# Fitting a helical minibinder to an archaeal PIN domain

An arginine stands at the edge of a patch of leucines and isoleucines on our target, a PIN domain-containing protein from Euryarchaeota. An 81-residue minibinder lays two helices across this patch and the charged residues around it.

Target: MKLVLDTNILFSALIAGGKTRKLIITGNHDLHAPEYTFTELENHQDEIEKKTKLDKSDLQLLLNIILEQINITPKPEFENQLPKAEKTMGEVDPDDVPFLALALHLKADIWSDDKHFQKQGKVNVWKTPELIKHLNIK

Starting binder: DKREKIAEKLEQIEEKMDILFDLLFQFMESMDEDDDDEDDDDDDDDDRDARRRRRREIYEELKELLRQKFRRQIRRVRRML

Folding the sequences together gives this model.
């Protein structure tokens, strides 16, 4: 199963850990995120450091371990899907557009707990509890 | 042949395991260096203790999760025999 993660899934894995971190590390899924994800991580780095109680070097080590589980896709590879994703999600949430564009490019589902992705019908969306249940069915 | 494909998959898993456990050991080594109290930041002792405790918790969790991950992957590949 190919999954595109939204950034809040990564924040949860970095800060809270729990089932989200476990799913990323031990899940048997092909995980993807757009290059835009780095921009959001950088913009929130101070908040993540404060909430994790880690300094910059330790946070980078944790992030490297988590990112080894995830394929980061450069913008040029999915850029041609941005107009379609903008038409679909642009009025709902512009920040979700790169994630939808990558999902369209890869023909992947989206892993997100965000209600905004439920308002589109182009790709399937999995919330974290649904993914946990799906793994147990397997 | 089938055994060659399995050997390639096991080699790929082992390479990934080496990378991830090296990162994990770097994380643990960073924690030990902070305990030596060389020119640390201006944080008080409570903040230092909280950071040390949090890093240890994360290390133990990641170690267990990575062990589970690779044990499952190796078992899955070996079943293909």
């Amino acid at each position: 199963m190919k999954l595109v993660l939204d950034t809040n899934i990564l924040f949860s894995a970095l800060i809270a850990g729990g089932k989200t971190r476990k799913l990323i590390i031990t899940g048997n899924h092909d995980l993807h995120a757009p290059e835009y994800t780095f921009t959001e991580l950088e913009n929130h780095q101070d908040e993540i450091e404060k909430k994790t109680k880690l300094d910059k070097s330790d946070l980078q080590l944790l992030l490297n371990i988590i990112l080894e589980q995830i394929n980061i896709t450069p913008k040029p590879e999915f850029e041609n899907q941005l107009p379609k994703a903008e038409k679909t999600m642009g009025e709902v949430d512009p920040d979700d557009v790169p994630f939808l564009a990558l999902a369209l490019h890869l023909k992947a589902d989206i892993w997100s707990d965000d209600k905004h992705f439920q308002k589109q019908g182009k790709v399937n969306v999995w919330k974290t509890p649904e993914l946990i249940k799906h793994l147990n069915i397997k | 042949d089938k055994r060659e494909k399995i050997a390639e998959k096991l080699e790929q898993i082992e390479e990934k395991m080496d990378i991830l456990f090296d990162l994990l050991f770097q994380f643990m080594e960073s924690m030990d260096e902070d305990d030596d109290d060389e020119d640390d930041d201006d944080d008080d002792d409570d903040d230092r203790d909280a950071r040390r405790r949090r890093r240890r918790e994360i290390y133990e969790e990641l170690k267990e999760l990575l062990r589970q991950k690779f044990r499952r992957q190796i078992r899955r590949v070996r079943r293909m025999l």

All structures here are computed, as is every gain or loss in binding, and none has been checked by experiment. Mutations are always in the binder, and each design is compared with the reference, the best design up to that point.

## Leu20 to Asn, Leu24 to Val, Lys69 to Pro

Q: What happens when two leucines in helix 1 and a lysine in helix 2 change?

A: The trio is predicted to be very harmful, leaving no reliable binding pose. In the reference, Leu20 rests on target Ile65 and Glu68, while Lys69 hydrogen-bonds to target Gln69 and the Ile25 backbone. Asparagine is polar and proline disrupts helices, so either could contribute.

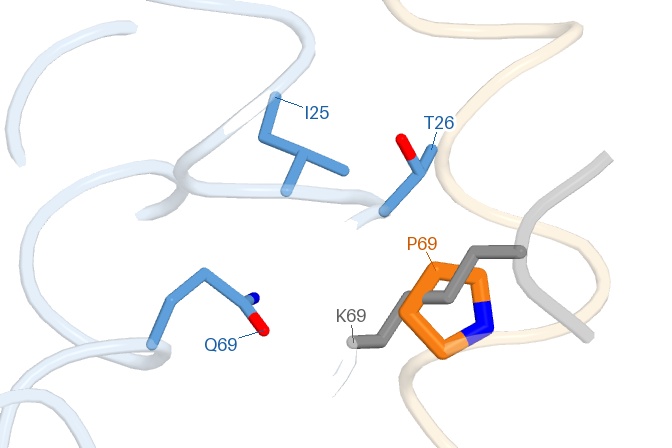
Lys69 to Pro near target Ile25, Thr26 and Gln69, with the old side chain gray, the new one orange and the target's residues blue. In every panel, a dashed line is a polar contact in that particular model; the description keeps to bonds found in a majority of the models.

## Ser30 to Asp, Arg76 to Leu

Q: How does an acid in helix 1 fare alongside a leucine late in helix 2?

A: These mutations are predicted to be harmless, with no gain, so the reference stays. Ser30's hydrogen bond to target Asp58 gives way to a pairing of like charges, apparently tolerated. Position 76 only grazes target Asn28 either way.

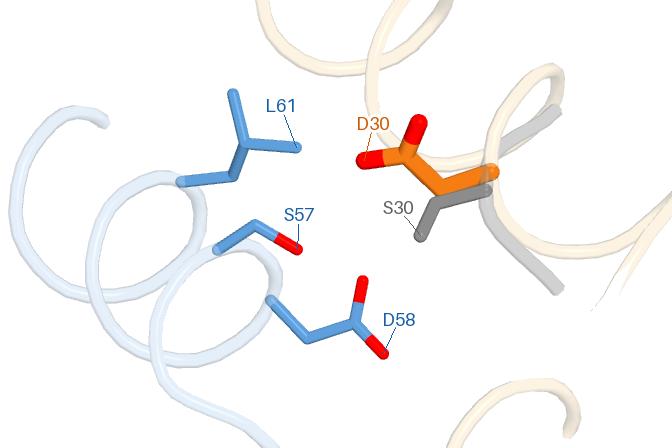
Ser30 to Asp beside target Ser57, Asp58 and Leu61.

## Asp34 to Lys, Arg55 to Val

Q: What about reversing a charge in helix 1 and removing one in helix 2?

A: The pair is predicted to be helpful and becomes the reference. Asp34 sits close to two fellow acids, target Asp55 and Asp58, whereas Lys34 forms a salt bridge with Asp55. Val55 gives up the arginine's bridge to target Asp58, but binder Arg51 takes it over. Turning repulsion into attraction plausibly helps, though neither mutation is tested alone.

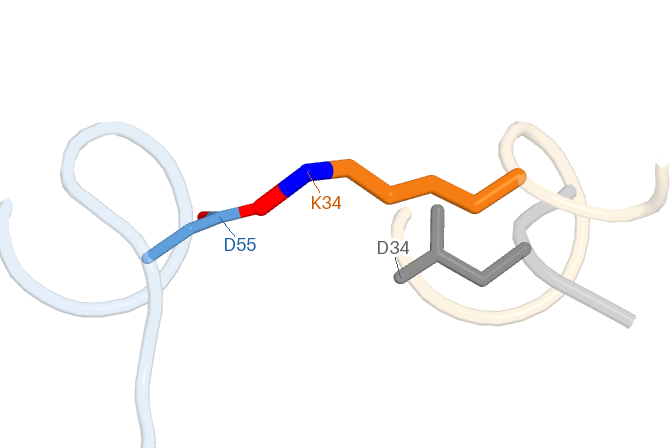
Asp34 to Lys beside target Asp55.

## Phe27 to Leu, Ile58 to Val

Q: Can a hydrophobic side chain on each helix shrink?

A: Yes, this is predicted to be helpful, and both mutations carry forward. Leu27 keeps the phenylalanine's contacts with target Asp58 and Leu61, while Val58 holds target Leu62 but lets go of Leu54. Binder Ile19, Arg54 and Leu62 gain packing, although Arg51 loses its bridge. Smaller side chains may let the helices settle better.

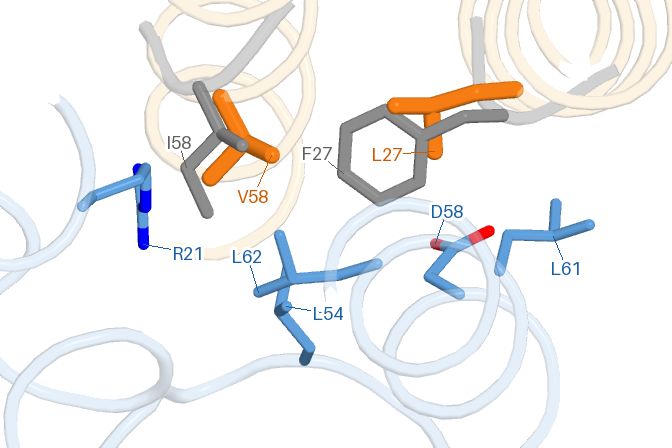
Phe27 to Leu and Ile58 to Val among target Leu54, Asp58, Leu61 and Leu62.

## Leu24 to Tyr, Arg76 to Met

Q: What follows from an aromatic ring in helix 1 and a methionine in helix 2?

A: The result is predicted to be very harmful, and the model cannot place the binder with confidence. Leu24 only brushes target Ile65, while Arg76 hydrogen-bonds to target Asn28 in this reference. Leucine at 76 is tolerated earlier, so suspicion leans toward the bulky tyrosine.

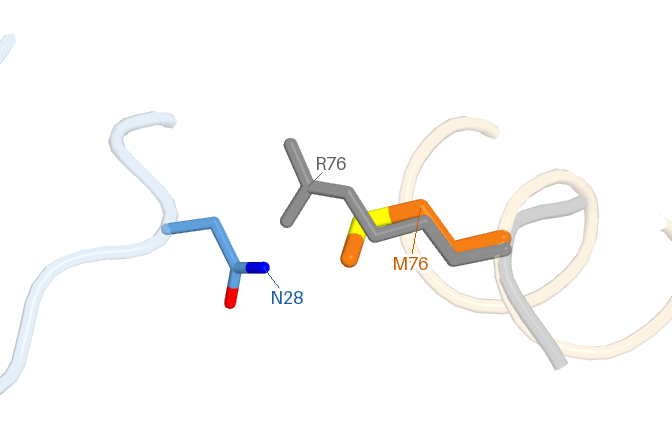
Arg76 to Met near target Asn28.

## Arg54 to Met, Leu62 to Ala

Q: How does helix 2 respond to losing a charge and trimming a leucine?

A: Together these are predicted to be strongly harmful, with no dependable pose. Arg54 normally hydrogen-bonds to the target backbone at Ile15 and Thr52, which methionine's side chain cannot do. Alanine is probably too short to cover target Leu62 and Ile65 as the leucine does.

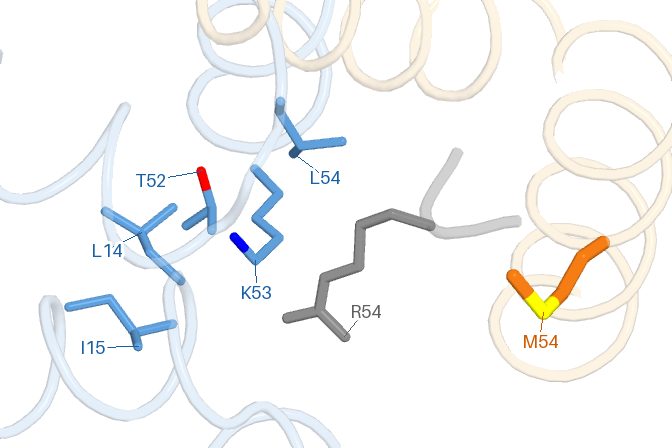
Arg54 to Met, laid onto the reference pose, near target Ile15, Thr52 and Leu54.

## Ile19 to Thr, Leu24 to Pro

Q: What do threonine and proline do in the middle of helix 1?

A: They are predicted to be very harmful, and the binding pose becomes uncertain. Ile19 leans on target Glu68, and threonine offers less nonpolar surface. Leu24 has little target contact to lose, but proline may kink its helix.

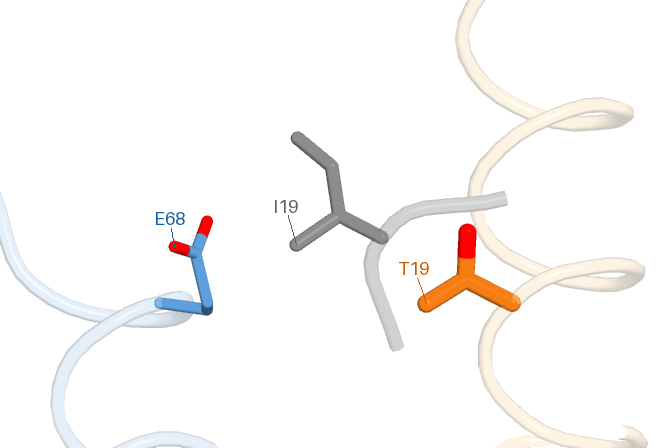
Ile19 to Thr, laid onto the reference pose, beside target Glu68.

## Ile6 to Ala, Asp35 to Glu, Glu61 to Asp

Q: What if helix 1 loses an isoleucine while an acid on each helix changes length?

A: This set is predicted to be helpful, giving a new reference. Positions 6 and 35 make no lasting target contact, and Asp61 keeps the glutamate's salt bridge to target Arg21. Binder Val58 gains packing against target Leu54, but the contacts say little about which mutation matters.

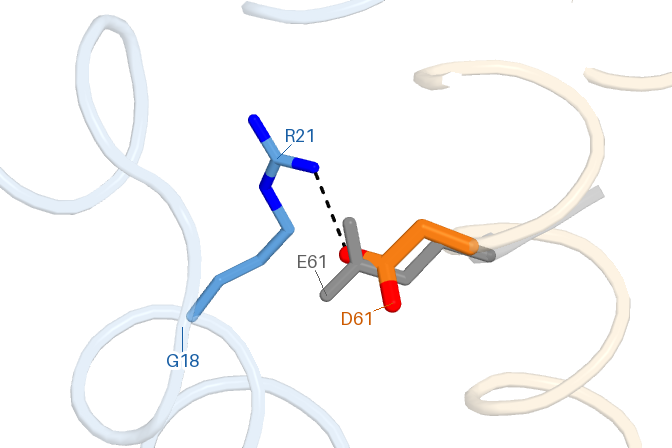
Glu61 to Asp near target Gly18 and Arg21.

## Met17 to Lys, Arg51 to His

Q: How do a lysine in helix 1 and a histidine early in helix 2 work out?

A: The combination is predicted to be harmful and is dropped. His51 gains a hydrogen bond to the backbone of target Lys53, but binder Val55 loses touch with target Asp58. Position 17 stays off the target, so any cost there is probably indirect.

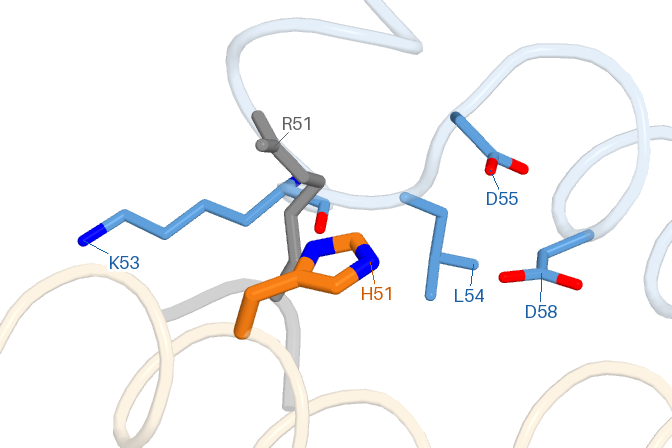
Arg51 to His near target Lys53, Leu54, Asp55 and Asp58.

## Ser30 to Glu, Arg72 to Lys, Arg76 to Tyr

Q: What comes of a longer acid in helix 1 and two arginine replacements in helix 2?

A: The design is predicted to be very harmful to binding. Glu30 hydrogen-bonds to target Ser57 but brings negative charge near Asp58, and Lys72 loses the arginine's bond to the target Thr26 backbone. Binder Val55 and Val58 also lose packing. Since aspartate is tolerated at 30, charge alone seems an insufficient explanation.

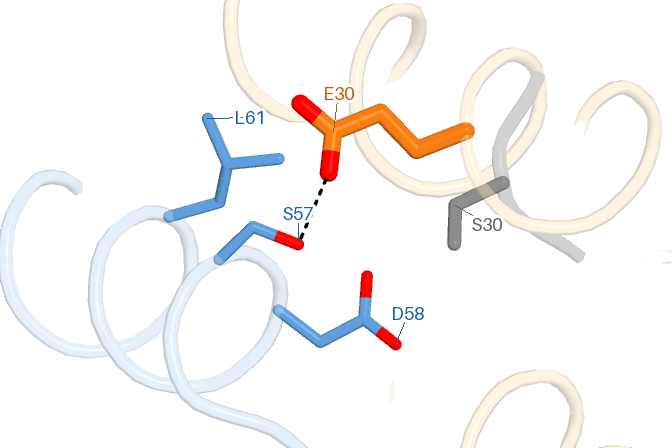
Ser30 to Glu beside target Ser57, Asp58 and Leu61.

## Asp61 to Glu, Arg72 to Thr, Arg76 to Asn

Q: Does it matter if helix 2 regains its glutamate and sheds two arginines?

A: Hardly: the changes are predicted to be harmless, and the reference stands. Glu61 still pairs with target Arg21, suggesting that either acid serves. Positions 72 and 76 lose contact with the target at no evident cost.

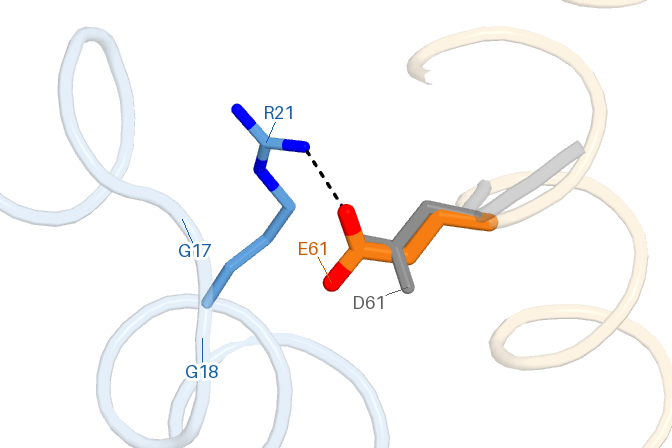
Asp61 to Glu near target Gly17, Gly18 and Arg21.

## Leu24 to His, Leu27 to Ala

Q: Can two nearby leucines in helix 1 be replaced?

A: This pairing is predicted to be severely harmful, yielding no trustworthy pose. Leu27 lies against target Asp58 and Leu61, and alanine may leave a gap there. Histidine also puts a polar ring near target Ile65.

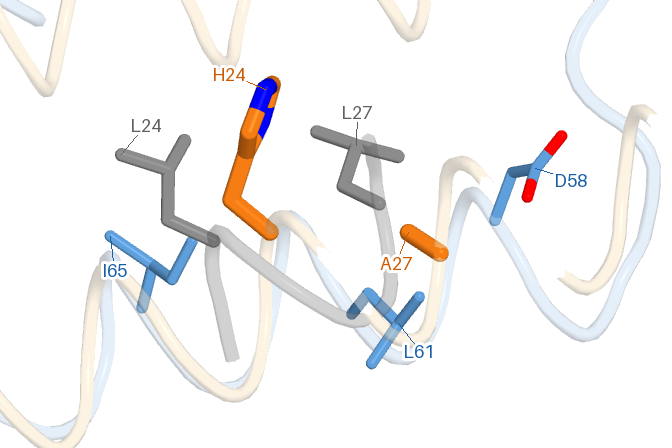
Leu27 to Ala and Leu24 to His, laid onto the reference pose, near target Asp58, Leu61 and Ile65.

## Lys16 to Asn, Val58 to Phe, Lys69 to Leu

Q: What if each helix loses a lysine and helix 2 gains a ring?

A: All three together are predicted to be very harmful, and no clear pose emerges. Asparagine cannot keep Lys16's salt bridge to target Glu68, nor leucine the hydrogen bonds of Lys69. Phenylalanine may also crowd target Leu54 and Leu62, where valine fits.

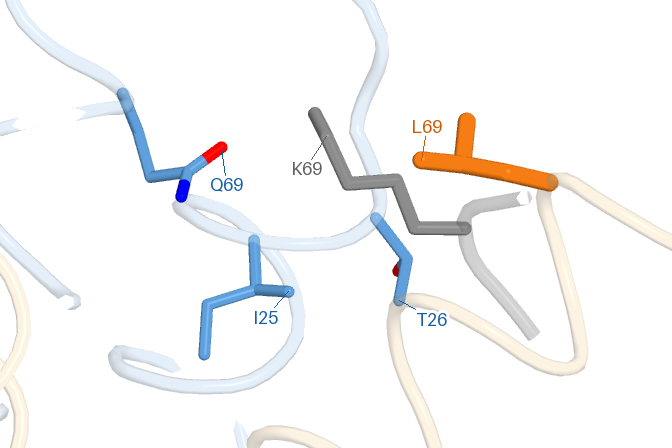
Lys69 to Leu, laid onto the reference pose, near target Ile25, Thr26 and Gln69.

## Glu11 to Ala, Arg72 to Leu

Q: What is the effect of neutralizing one charged residue on each helix?

A: It is predicted to be harmless, though not an improvement to keep. Position 11 has no steady target partner. Leu72 gives up the hydrogen bond to the target Thr26 backbone, which again looks dispensable.

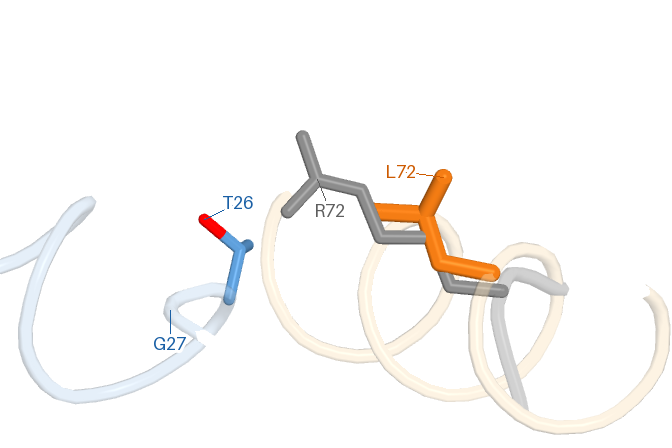
Arg72 to Leu beside target Thr26 and Gly27.

## Ile19 to Phe, Lys34 to Arg, Leu62 to Phe

Q: How do larger side chains on both helices perform?

A: They are predicted to be harmful, so the reference holds. Phe19 still meets target Glu68, and Phe62 extends its reach to target Arg21, Ile25 and Ile66. However, Arg34 loses the lysine's bridges to target Asp55 and Asp58, and binder Leu27, Arg54 and Val55 shed contacts. The extra packing apparently cannot repay those losses.

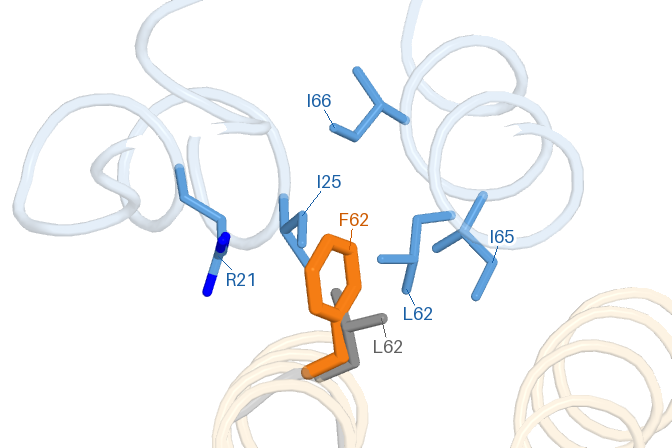
Leu62 to Phe among target Arg21, Ile25, Leu62, Ile65 and Ile66.

## Leu24 to Val, Arg54 to Tyr, Gln68 to Ser

Q: What happens with a smaller residue on each helix and an aromatic in helix 2?

A: This mix is predicted to be highly harmful, with no convincing pose. Tyrosine is unlikely to reproduce Arg54's backbone bonds to target Ile15 and Thr52. Leu24 and Gln68 only skim the target, but their replacements cannot be cleared of blame.

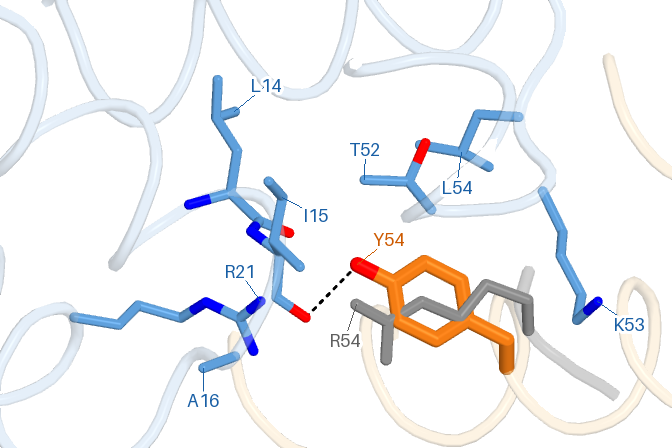
Arg54 to Tyr near target Ile15, Arg21, Thr52, Lys53 and Leu54.

## Asp44 to Glu, Arg67 to Ala

Q: Does changing the connecting loop along with helix 2 make a difference?

A: Both together are predicted to be harmless, and the reference is unchanged. Neither position has a steady contact with the target, before or after, which fits the flat result.

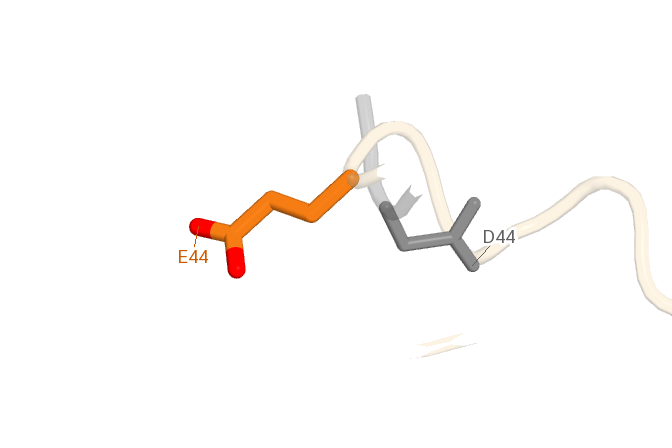
Asp44 to Glu, with no target residue close enough to draw.

## Leu65 to Gln, Gln68 to Arg

Q: How does helix 2 take a new amide and a new positive charge?

A: The two are predicted to be very harmful, leaving the pose unresolved. Leu65 nestles among target Arg21, Lys22, Ile25 and Thr26, whose nonpolar portions probably suit glutamine less well. Arg68 may also be repelled by target Lys22.

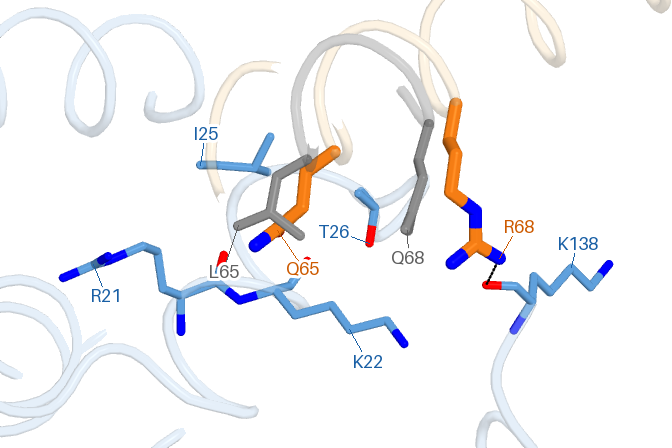
Leu65 to Gln and Gln68 to Arg near target Arg21, Lys22, Ile25 and Thr26.

## The final design

The best design is the reference reached with Ile6 to Ala, Asp35 to Glu and Glu61 to Asp. It also carries Asp34 to Lys, Arg55 to Val, Phe27 to Leu and Ile58 to Val. It is predicted to bind far better than the start, through a confidently modelled interface.

Final binder: DKREKAAEKLEQIEEKMDILFDLLFQLMESMDEKEDDEDDDDDDDDDRDARRRRVREVYEDLKELLRQKFRRQIRRVRRML

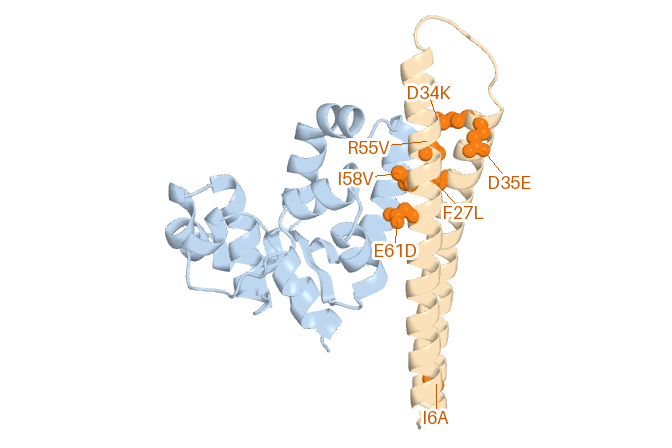
The final complex, with the target pale blue, the binder pale orange and side chains that differ from the start as orange spheres.

## What this target wants

The predictions favor medium-sized aliphatic side chains over the target's nonpolar patch. Binder Leu20, Leu23 and Leu27 cover target Ile65 and Leu61, Val58 and Leu62 meet target Leu54 and Leu62, and binder Leu65 rests by target Ile25.

Around that core, they favor complementary charges: binder Lys16 for target Glu68, Lys34 for target Asp55 and Asp58, and an acid at binder position 61 for target Arg21. Binder Arg54 and Lys69 supply hydrogen bonds to the target backbone, while positions 72 and 76 are more forgiving.

Because mutations come in groups, the cautions are inferences. Avoid helix prolines and polar, tiny or aromatic replacements in the core. Keep binder Arg54, Lys69 and even the lightly touching Leu24, since every design that changes one of them loses its predicted pose.